# Editing an antibody Fv against a thioredoxin family protein

The target is a thioredoxin family protein from a Nitrospirota bacterium.

Target sequence (residues cited without a prefix): MAEEIVWGKSLRSALEQARTGNKLVLVAFLSRECEACIKMNKCTLITESVREYIKKYFVPVKYESGKDSDQFMRFGVTEKPAVIVFDSAGNEILRKIGYFEPGIFIEKLEKARKKAAHKAVRQ

Starting Fv (heavy chain H:, light chain L:, each numbered sequentially): VH: QVQLVQSGAEVKKPGSSVKVSCKASGDTFRVPIVSWVRQAPGQGLEWMGGILRSDGETNYAPKFQDTVTITADKSTNTVYMEMRSLRSEDTAVYYCASIPGRGSSGAFLAPWGQGTLVTVSS VL: QSALTQPASVSGSPGQSITISCTGTSSDSGRNNYVSWYQQHPGKAPKLMIFDVSKRPSGVSNRFSGSKSGNTASLTISGLQVEDEADYYCSSGNIVILTWVFGGGTKLTVL

This is the structural model for those sequences.
Amino acid sequence: MAEEIVWGKSLRSALEQARTGNKLVLVAFLSRECEACIKMNKCTLITESVREYIKKYFVPVKYESGKDSDQFMRFGVTEKPAVIVFDSAGNEILRKIGYFEPGIFIEKLEKARKKAAHKAVRQ
Amino acid sequence: QVQLVQSGAEVKKPGSSVKVSCKASGDTFRVPIVSWVRQAPGQGLEWMGGILRSDGETNYAPKFQDTVTITADKSTNTVYMEMRSLRSEDTAVYYCASIPGRGSSGAFLAPWGQGTLVTVSS
Amino acid sequence: QSALTQPASVSGSPGQSITISCTGTSSDSGRNNYVSWYQQHPGKAPKLMIFDVSKRPSGVSNRFSGSKSGNTASLTISGLQVEDEADYYCSSGNIVILTWVFGGGTKLTVL
């Protein structure tokens, strides 16, 4: 069985890990009940290509609807599923709402990495 | 709609401490982040620090990191700012201000408390 | 740390338009993406006038507008009125790392 993504529980810890590991932070906002969230888990996040891409370049964090309602409010997330990418300094790089097929999701994540790399060079 | 009501003015001696409260009232729905901002007489606004009320996570401006502690009491919807080792230069109006937690920016401050004058004199 | 630079003062006559600038350093470029502006009359708490660079809260006159070009945000007040005389501050912040910074403030005098 392929391993699932090992989601972190704390954005603060993820930012520190990203800093030391020269990675970005991927925050997923999900629900066990949302149909699109279930599809995201079963059709995209389970795939080896997505899991390996995330493992290589990101520190993943998950917030669950209901349990983590304060975090949904903090980031203004009203629709699920959603993902937000931050650099290790906490700057928002990319925000996407809804379901994405595996290849398209990887394309979105790669766009975020390129945007973060461009910003780092200019500093 | 949320209102922020602060504790009353204080007169303090150098070397002592002060603890200012900021209570959220009105619509009791969440105020996720509270910031503290001070303003010395005739001077500009200076950010001191902020707190995420859900878990007590804080961050402080470097100038205040060693002398200021911000805490929250979720049961009373109150945030506190304590400043230690007061100096006469700490005489200022101290404001709390909320972050409403809407949208991706969420970076603006509204509403503001009425301010609390802290006077530090010998 | 990061600083936002504003002119110390600006003046105008009733009916004129004025602009107040707020400039970050190149290291502050990302922070200026979320600039907000505050008006403060003597003895009163600051009042939010502009957020997210250019958006007005409900109840703020459309005489107030905001914009940004490069590292510089601008607050423009058209049709100046005597009650616009106040101190004006720009600010930027980051809700992820819980950090905010203010400009030094600009005193607007209406002559």
């Amino acid at each position: 069985m392929a391993e699932e993504i090992v989601w972190g529980k704390s954005l603060r810890s993820a930012l520190e890990q990203a800093r030391t590991g020269n990675k970005l932070v991927l925050v997923a906002f999900l629900s066990r009940e949302c149909e699109a969230c279930i599809k995201m888990n079963k059709c995209t996040l389970i795939t080896e290509s997505v899991r390996e891409y995330i493992k290589k370049y990101f520190v993943p964090v998950k917030y669950e609807s209901g349990k983590d309602s304060d975090q949904f409010m903090r980031f203004g997330v009203t629709e699920k599923p959603a993902v937000i990418v931050f650099d290790s300094a906490g700057n928002e790089i990319l925000r996407k709402i809804g379901y994405f097929e595996p290849g398209i999701f990887i394309e979105k994540l790669e766009k975020a990495r390129k945007k973060a790399a461009h910003k780092a060079v200019r500093q | 709609q949320v209102q922020l009501v602060q504790s009353g003015a204080e007169v303090k001696k150098p070397g002592s401490s002060v603890k200012v409260s900021c209570k959220a009232s009105g619509d009791t729905f969440r105020v996720p982040i509270v910031s503290w901002v001070r303003q010395a007489p005739g001077q500009g606004l200076e950010w001191m620090g902020g707190i995420l009320r859900s878990d007590g996570e804080t961050n402080y401006a470097p100038k205040f990191q060693d002398t200021v502690t911000i805490t929250a009491d979720k049961s009373t919807n109150t945030v506190y700012m304590e400043m230690r080792s007061l100096r006469s230069e700490d005489t200022a109006v101290y404001y709390c201000a909320s972050i409403p937690g809407r949208g991706s920016s969420g970076a603006f401050l509204a509403p503001w408390g009425q301010g609390t004058l802290v006077t530090v004199s010998s | 740390q990061s600083a936002l630079t504003q002119p110390a003062s600006v003046s105008g006559s009733p009916g004129q338009s004025i602009t107040i600038s707020c400039t970050g350093t190149s290291s502050d470029s990302g922070r200026n993406n979320y600039v907000s502006w505050y008006q403060q009359h003597p003895g009163k708490a600051p009042k939010l006038m502009i957020f997210d660079v250019s958006k007005r809260p409900s109840g703020v006159s459309n005489r107030f507008s905001g914009s940004k070009s490069g590292n510089t945000a601008s607050l423009t007040i058209s049709g100046l009125q005597v009650e616009d005389e106040a101190d004006y501050y720009c600010s930027s912040g980051n809700i992820v790392i819980l950090t905010w910074v203010f400009g030094g403030g600009t005193k607007l005098t209406v002559l």

All structures and binding changes here are computed, reflecting how a model judges each variant's interface, and none is measured.

## Step 1: H:F29L and H:I33Y

If the binder is edited by H:F29L and H:I33Y, it is predicted to bind about as strongly. In CDR-H1, H:F29 rests against M73, which the smaller leucine only grazes. H:I33 brushes R74, while tyrosine finds no stable partner. The starting design remains the reference.

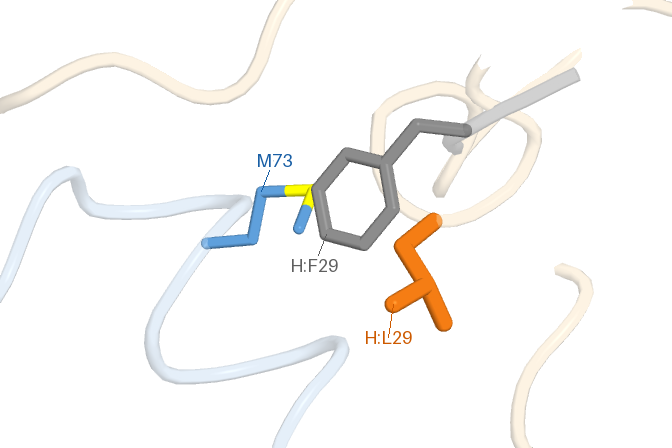
H:F29L beside target M73, with the old side chain gray, the new one orange and target residues blue. In every panel, a dashed line is a polar contact in that particular model; only those that persist from model to model count as bonds in the text.

## Step 2: H:G103T

The H:G103T variant is expected to be about as able to bind as the reference. This CDR-H3 glycine skims F75 and G76. Threonine packs against G76 and hydrogen-bonds through its backbone to R95, but H:F29 loses its packing on M73, perhaps offsetting the gain. The edit is dropped.

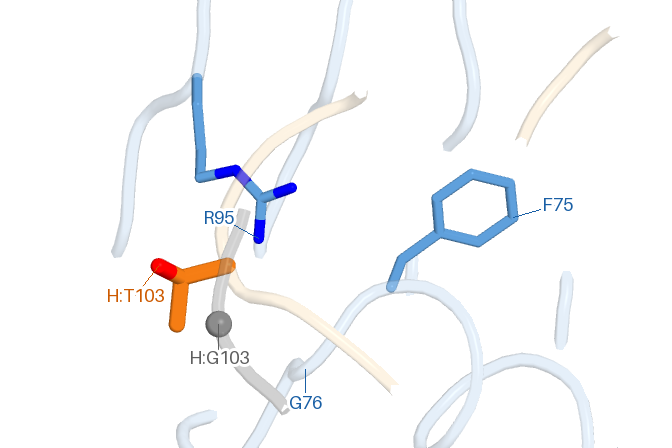
H:G103T with target F75, G76 and R95.

## Step 3: H:F29L

In this model, H:F29L alone appears to leave binding about the same. Contact with M73 again thins, suggesting that the aromatic ring contributes little here. The reference stands.

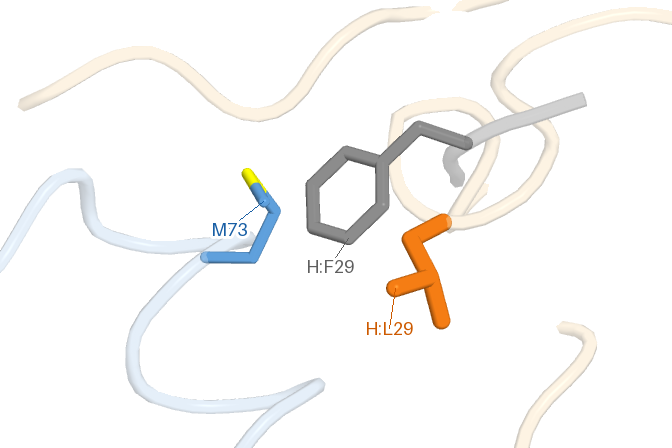
H:F29L with target M73.

## Step 4: H:L52F and L:R31G

The predicted change in binding for H:L52F with L:R31G is a decrease. Beforehand, H:L52 in CDR-H2 packs against R74, and L:R31 in CDR-L1 has no lasting target contact. The model cannot place the variant with confidence, so contacts offer no explanation. Neither edit can be singled out, and both are dropped.

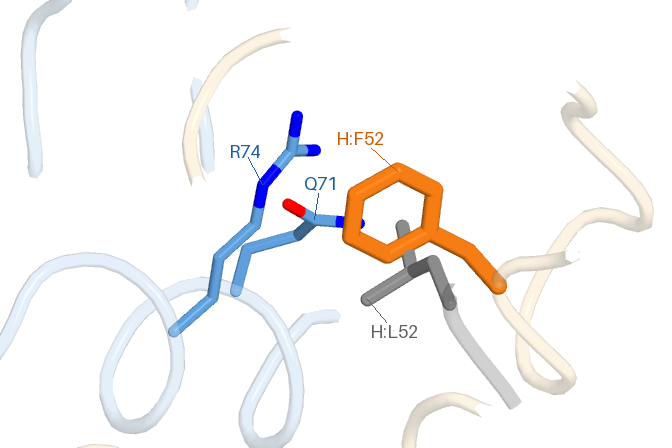
H:L52F with target Q71 and R74.

## Step 5: L:V96T

With L:V96T, the binder is predicted to bind more strongly. Both side chains at this CDR-L3 position nestle against L11, F75, F86 and G90, with a backbone hydrogen bond to R74. Threonine keeps valine's branched shape but swaps a methyl for a hydroxyl. The unchanged contacts do not explain the gain. This variant becomes the reference.

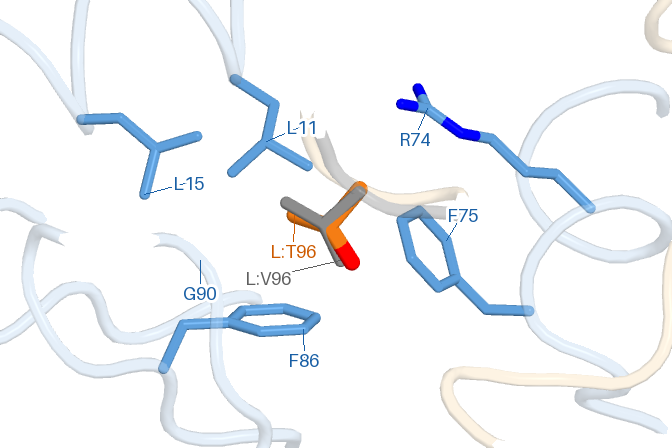
L:V96T with target L11, L15, R74, F75, F86 and G90.

## Step 6: H:R30S and H:D55E

The variant carrying H:R30S and H:D55E is expected to bind about as well as the reference. Arginine and serine at H:30 both just brush M73. In CDR-H2, glutamate's extra carbon turns a glancing contact with Q71 into a hydrogen bond, yet the pair brings no net benefit and is set aside.

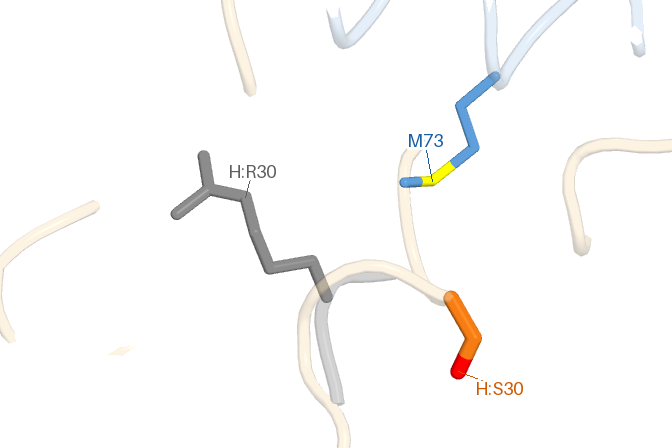
H:R30S with target M73, the old binder overlaid on the new pose.

## Step 7: H:P32L and H:D55E

In this model, H:P32L with H:D55E appears to leave the binder better at binding. The CDR-H1 proline has no consistent contact, whereas leucine reaches D70, M73 and R74. H:E55 again hydrogen-bonds to Q71, though it sits near the similarly charged D70. H:S54 gains a hydrogen bond to D70, and H:L52 loosens from R74.

Since H:D55E brought no gain in the step 6 pair, leucine's new packing is the likelier cause, although it is not tested alone. Both edits enter the reference.

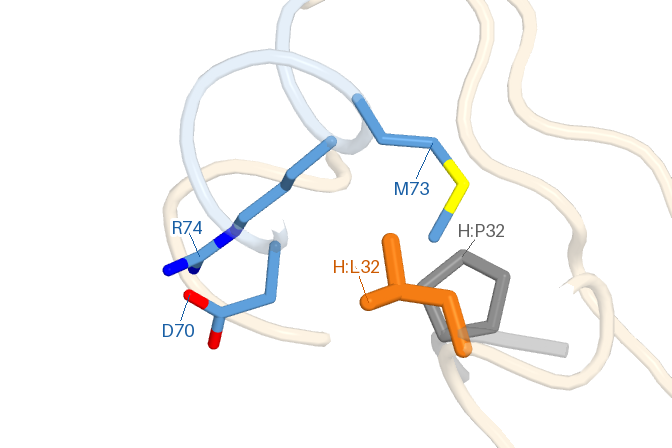
H:P32L with target D70, M73 and R74.

## Step 8: H:G101A and H:R102Y

For H:G101A with H:R102Y, the prediction is essentially no change in binding. In CDR-H3, alanine packs against M73 where glycine only skims it, but H:L32 loses its own packing there. Tyrosine, like the arginine it replaces, touches the target lightly. Even a new salt bridge from L:D28 to K119 yields no overall gain, and the reference stays.

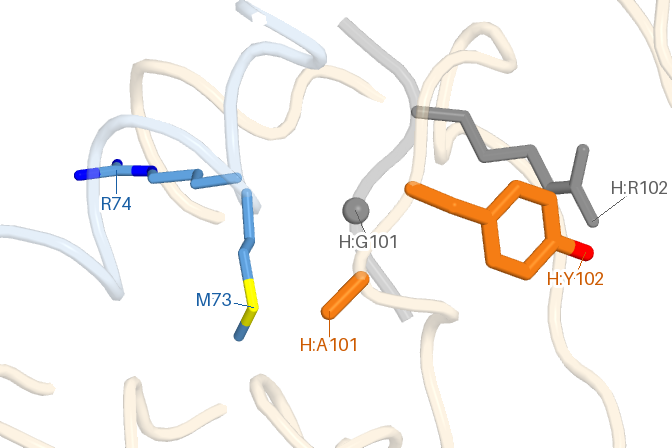
H:G101A and H:R102Y with target M73 and R74.

## Step 9: L:N94Y

If the binder is edited by L:N94Y, it is predicted to bind far less strongly. The CDR-L3 asparagine hydrogen-bonds to the backbone of G90. Tyrosine gives up that bond, instead lying against G90 and N91 and hydrogen-bonding to N91. This target loop seems to suit a compact amide that can reach its backbone much better than a bulky ring. The edit is discarded.

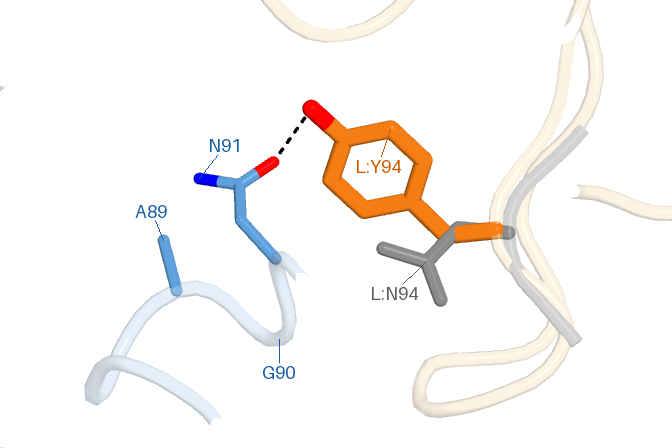
L:N94Y with target A89, G90 and N91.

## Step 10: L:R31K

The L:R31K variant is expected to be about as able to bind as the reference. The arginine lies near K115, another positive charge, while lysine keeps that charge and grazes K119. H:L32 also loses its packing on M73, with no evident penalty. The reference is unchanged.

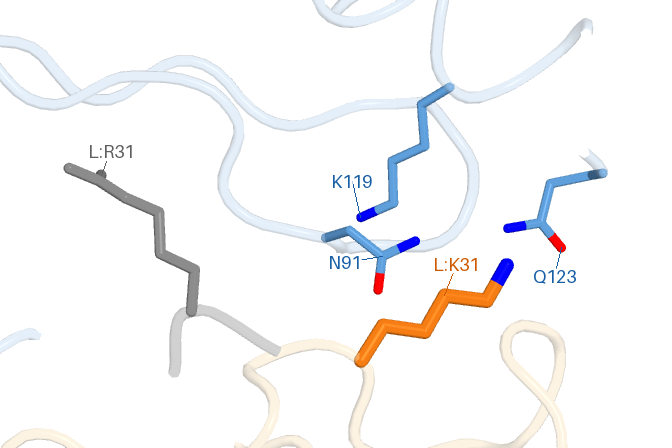
L:R31K with target N91, K119 and Q123, the old binder overlaid on the new pose.

## Step 11: L:I95P

In this model, L:I95P appears to leave the binder far worse at binding. The CDR-L3 isoleucine packs against R74 and F75 and makes a backbone hydrogen bond to R74. Proline keeps the bond but loses the packing, so the bond alone seems insufficient. Its ring may also constrain the loop. Isoleucine stays.

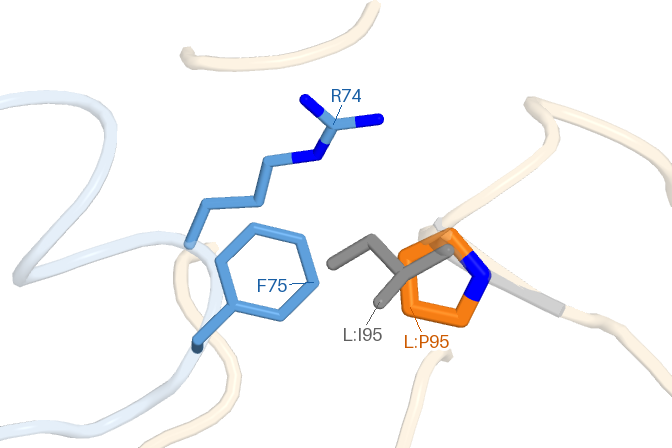
L:I95P with target R74 and F75.

## Step 12: H:G101R and L:D28S

The computed effect of H:G101R with L:D28S is a decrease in binding. Like alanine earlier, arginine at H:101 packs against M73 while H:L32 loses that contact. Neither residue at L:28 holds on to the target. Elsewhere, H:L52 regains packing on R74 and L:N32 hydrogen-bonds to the G90 backbone. These contacts do not account for the decline, and both edits are dropped.

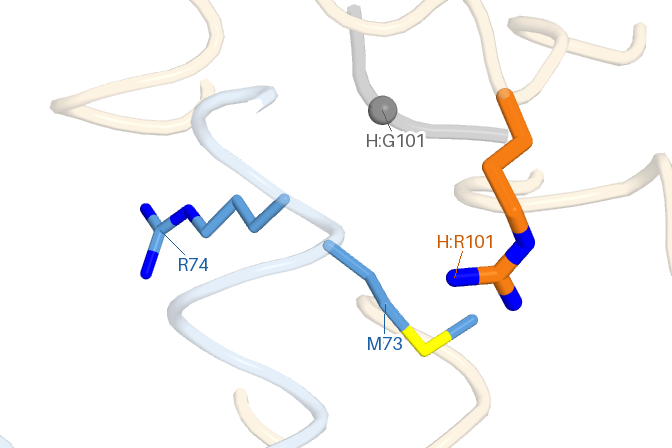
H:G101R with target M73 and R74.

## Step 13: L:T96V

With L:T96V, the binder is predicted to bind less strongly. Valine keeps all of threonine's contacts and even adds L15. This reversal agrees with step 5 and shows that more hydrophobic contact need not help, though the reason for the preference remains unclear. Threonine stays.

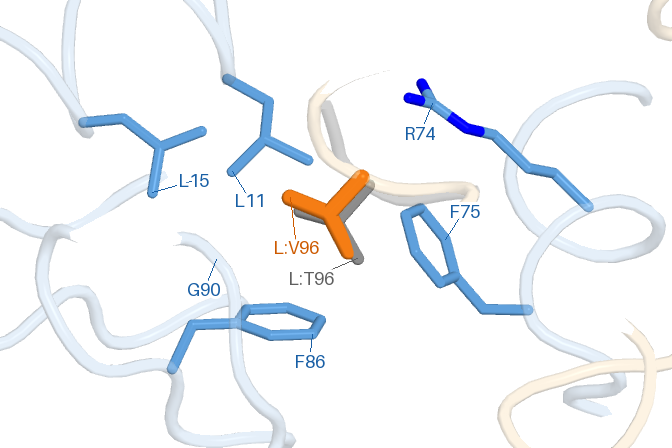
L:T96V with target L11, L15, R74, F75, F86 and G90.

## Step 14: H:L52E

The H:L52E variant is expected to be less able to bind. Leucine now only brushes Q71 and R74, whereas glutamate hydrogen-bonds to Q71 and packs against R74. However, H:E55 loses its bond to Q71, H:S54 switches from D70 to Q71, and L:T96 loses its packing on F75. Another acid in this loop may disrupt the existing polar network, outweighing gains such as H:I33 packing against R74. The edit is dropped.

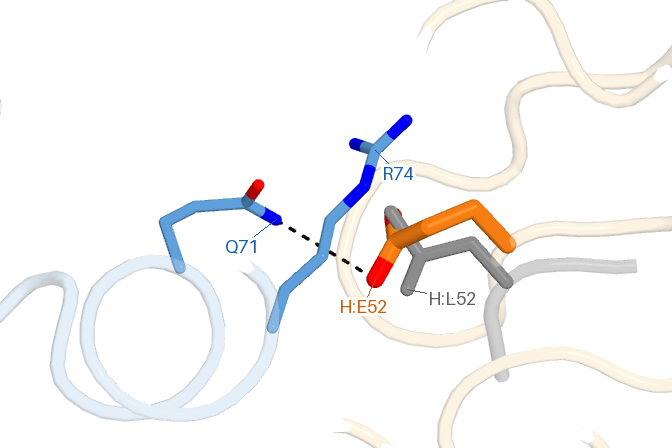
H:L52E with target Q71 and R74.

## Step 15: H:L32P and H:S104Y

In this model, H:L32P with H:S104Y appears to leave the binder worse at binding. Proline retains M73 but gives up D70 and R74, although H:I33 now packs against R74. At H:104 in CDR-H3, serine and tyrosine both make only light contacts around F75. The result fits a useful role for leucine, but tyrosine could also contribute to the loss. Neither edit is kept.

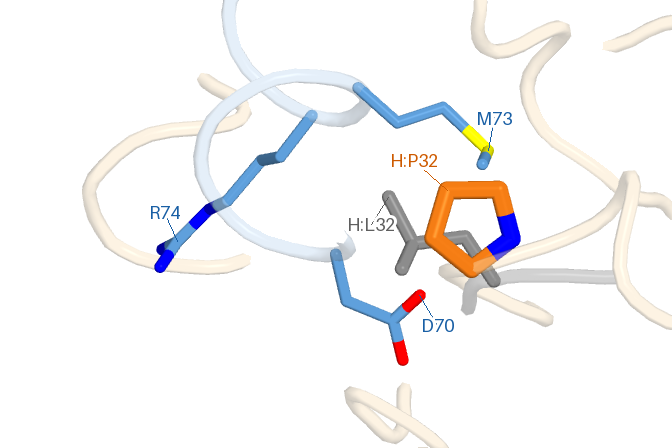
H:L32P with target D70, M73 and R74.

## Step 16: H:L52F

The predicted change in binding for H:L52F alone is an increase. Where leucine grazes Q71 and R74, phenylalanine packs against both and against D70, and H:E57 gains a salt bridge to R74. A broad, uncharged ring plausibly covers this helical surface without adding the charge that glutamate brings.

The same edit was part of the losing pair in step 4, but that variant had a different background and also carried L:R31G. The new variant becomes the reference.

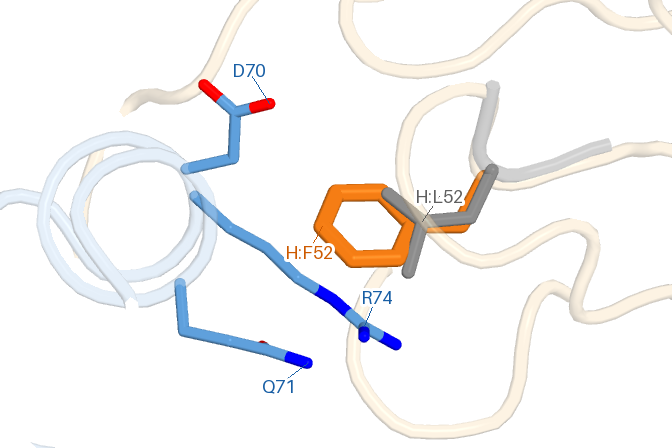
H:L52F with target D70, Q71 and R74.

## Step 17: L:I95R

If the binder is edited by L:I95R, it is predicted to bind far less strongly. Arginine preserves isoleucine's packing and backbone bond, and adds a hydrogen bond to the R74 backbone. But it brings a positive charge close to the target's R95, and H:L32 loses its packing on R74. Repulsion probably outweighs the extra bond, and the edit is discarded.

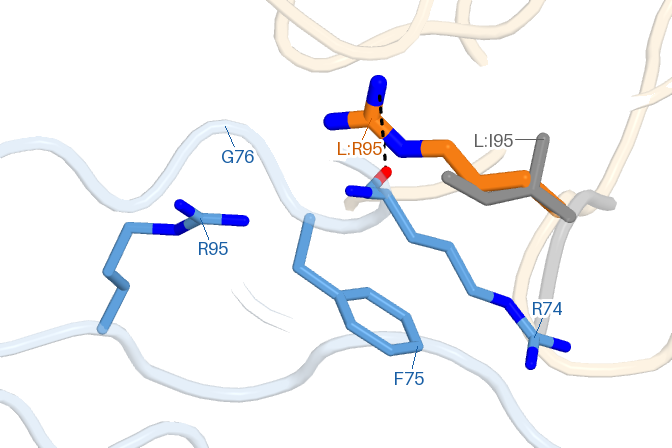
L:I95R with target R74, F75, G76 and R95.

## What this target wants from a binder

The best design is the step 16 reference, carrying H:P32L, H:L52F, H:D55E and L:V96T. It is predicted to bind far better than the start, with a confidently modelled interface.

Final sequence: VH: QVQLVQSGAEVKKPGSSVKVSCKASGDTFRVLIVSWVRQAPGQGLEWMGGIFRSEGETNYAPKFQDTVTITADKSTNTVYMEMRSLRSEDTAVYYCASIPGRGSSGAFLAPWGQGTLVTVSS VL: QSALTQPASVSGSPGQSITISCTGTSSDSGRNNYVSWYQQHPGKAPKLMIFDVSKRPSGVSNRFSGSKSGNTASLTISGLQVEDEADYYCSSGNITILTWVFGGGTKLTVL

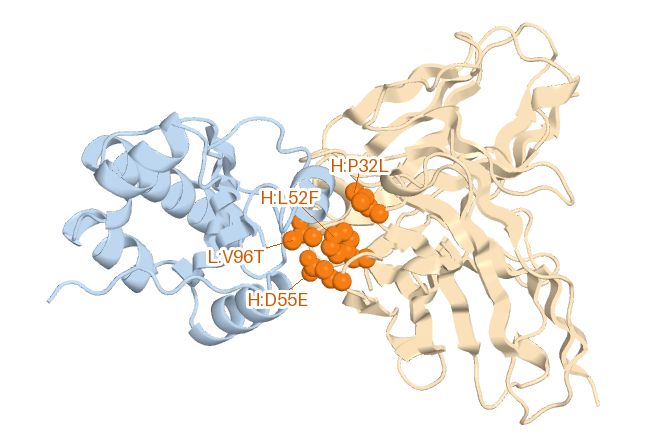
The final complex, with the target pale blue, the binder pale orange and side chains that differ from the start as orange spheres.

The predictions favor a binder that surrounds R74 with both chains. In CDR-L3, they favor a compact amide at L:94 for the G90 backbone, nonpolar isoleucine at L:95 against R74 and F75, and threonine over valine at L:96 beside L11, F75, F86 and G90.

On the heavy chain, they favor an aromatic ring at H:52 and probably leucine at H:32, covering the helical surface from D70 to R74. Polar residues complete the modelled interface: H:S54 bonds to D70, H:E55 to Q71 and the H:T58 backbone to R12, while H:E57 forms salt bridges with R12 and R74.

The predictions argue against tyrosine at L:94, proline or arginine at L:95, and glutamate at H:52. None of the variants with CDR-H3 edits improves predicted binding, and an added contact is no reliable sign of a gain.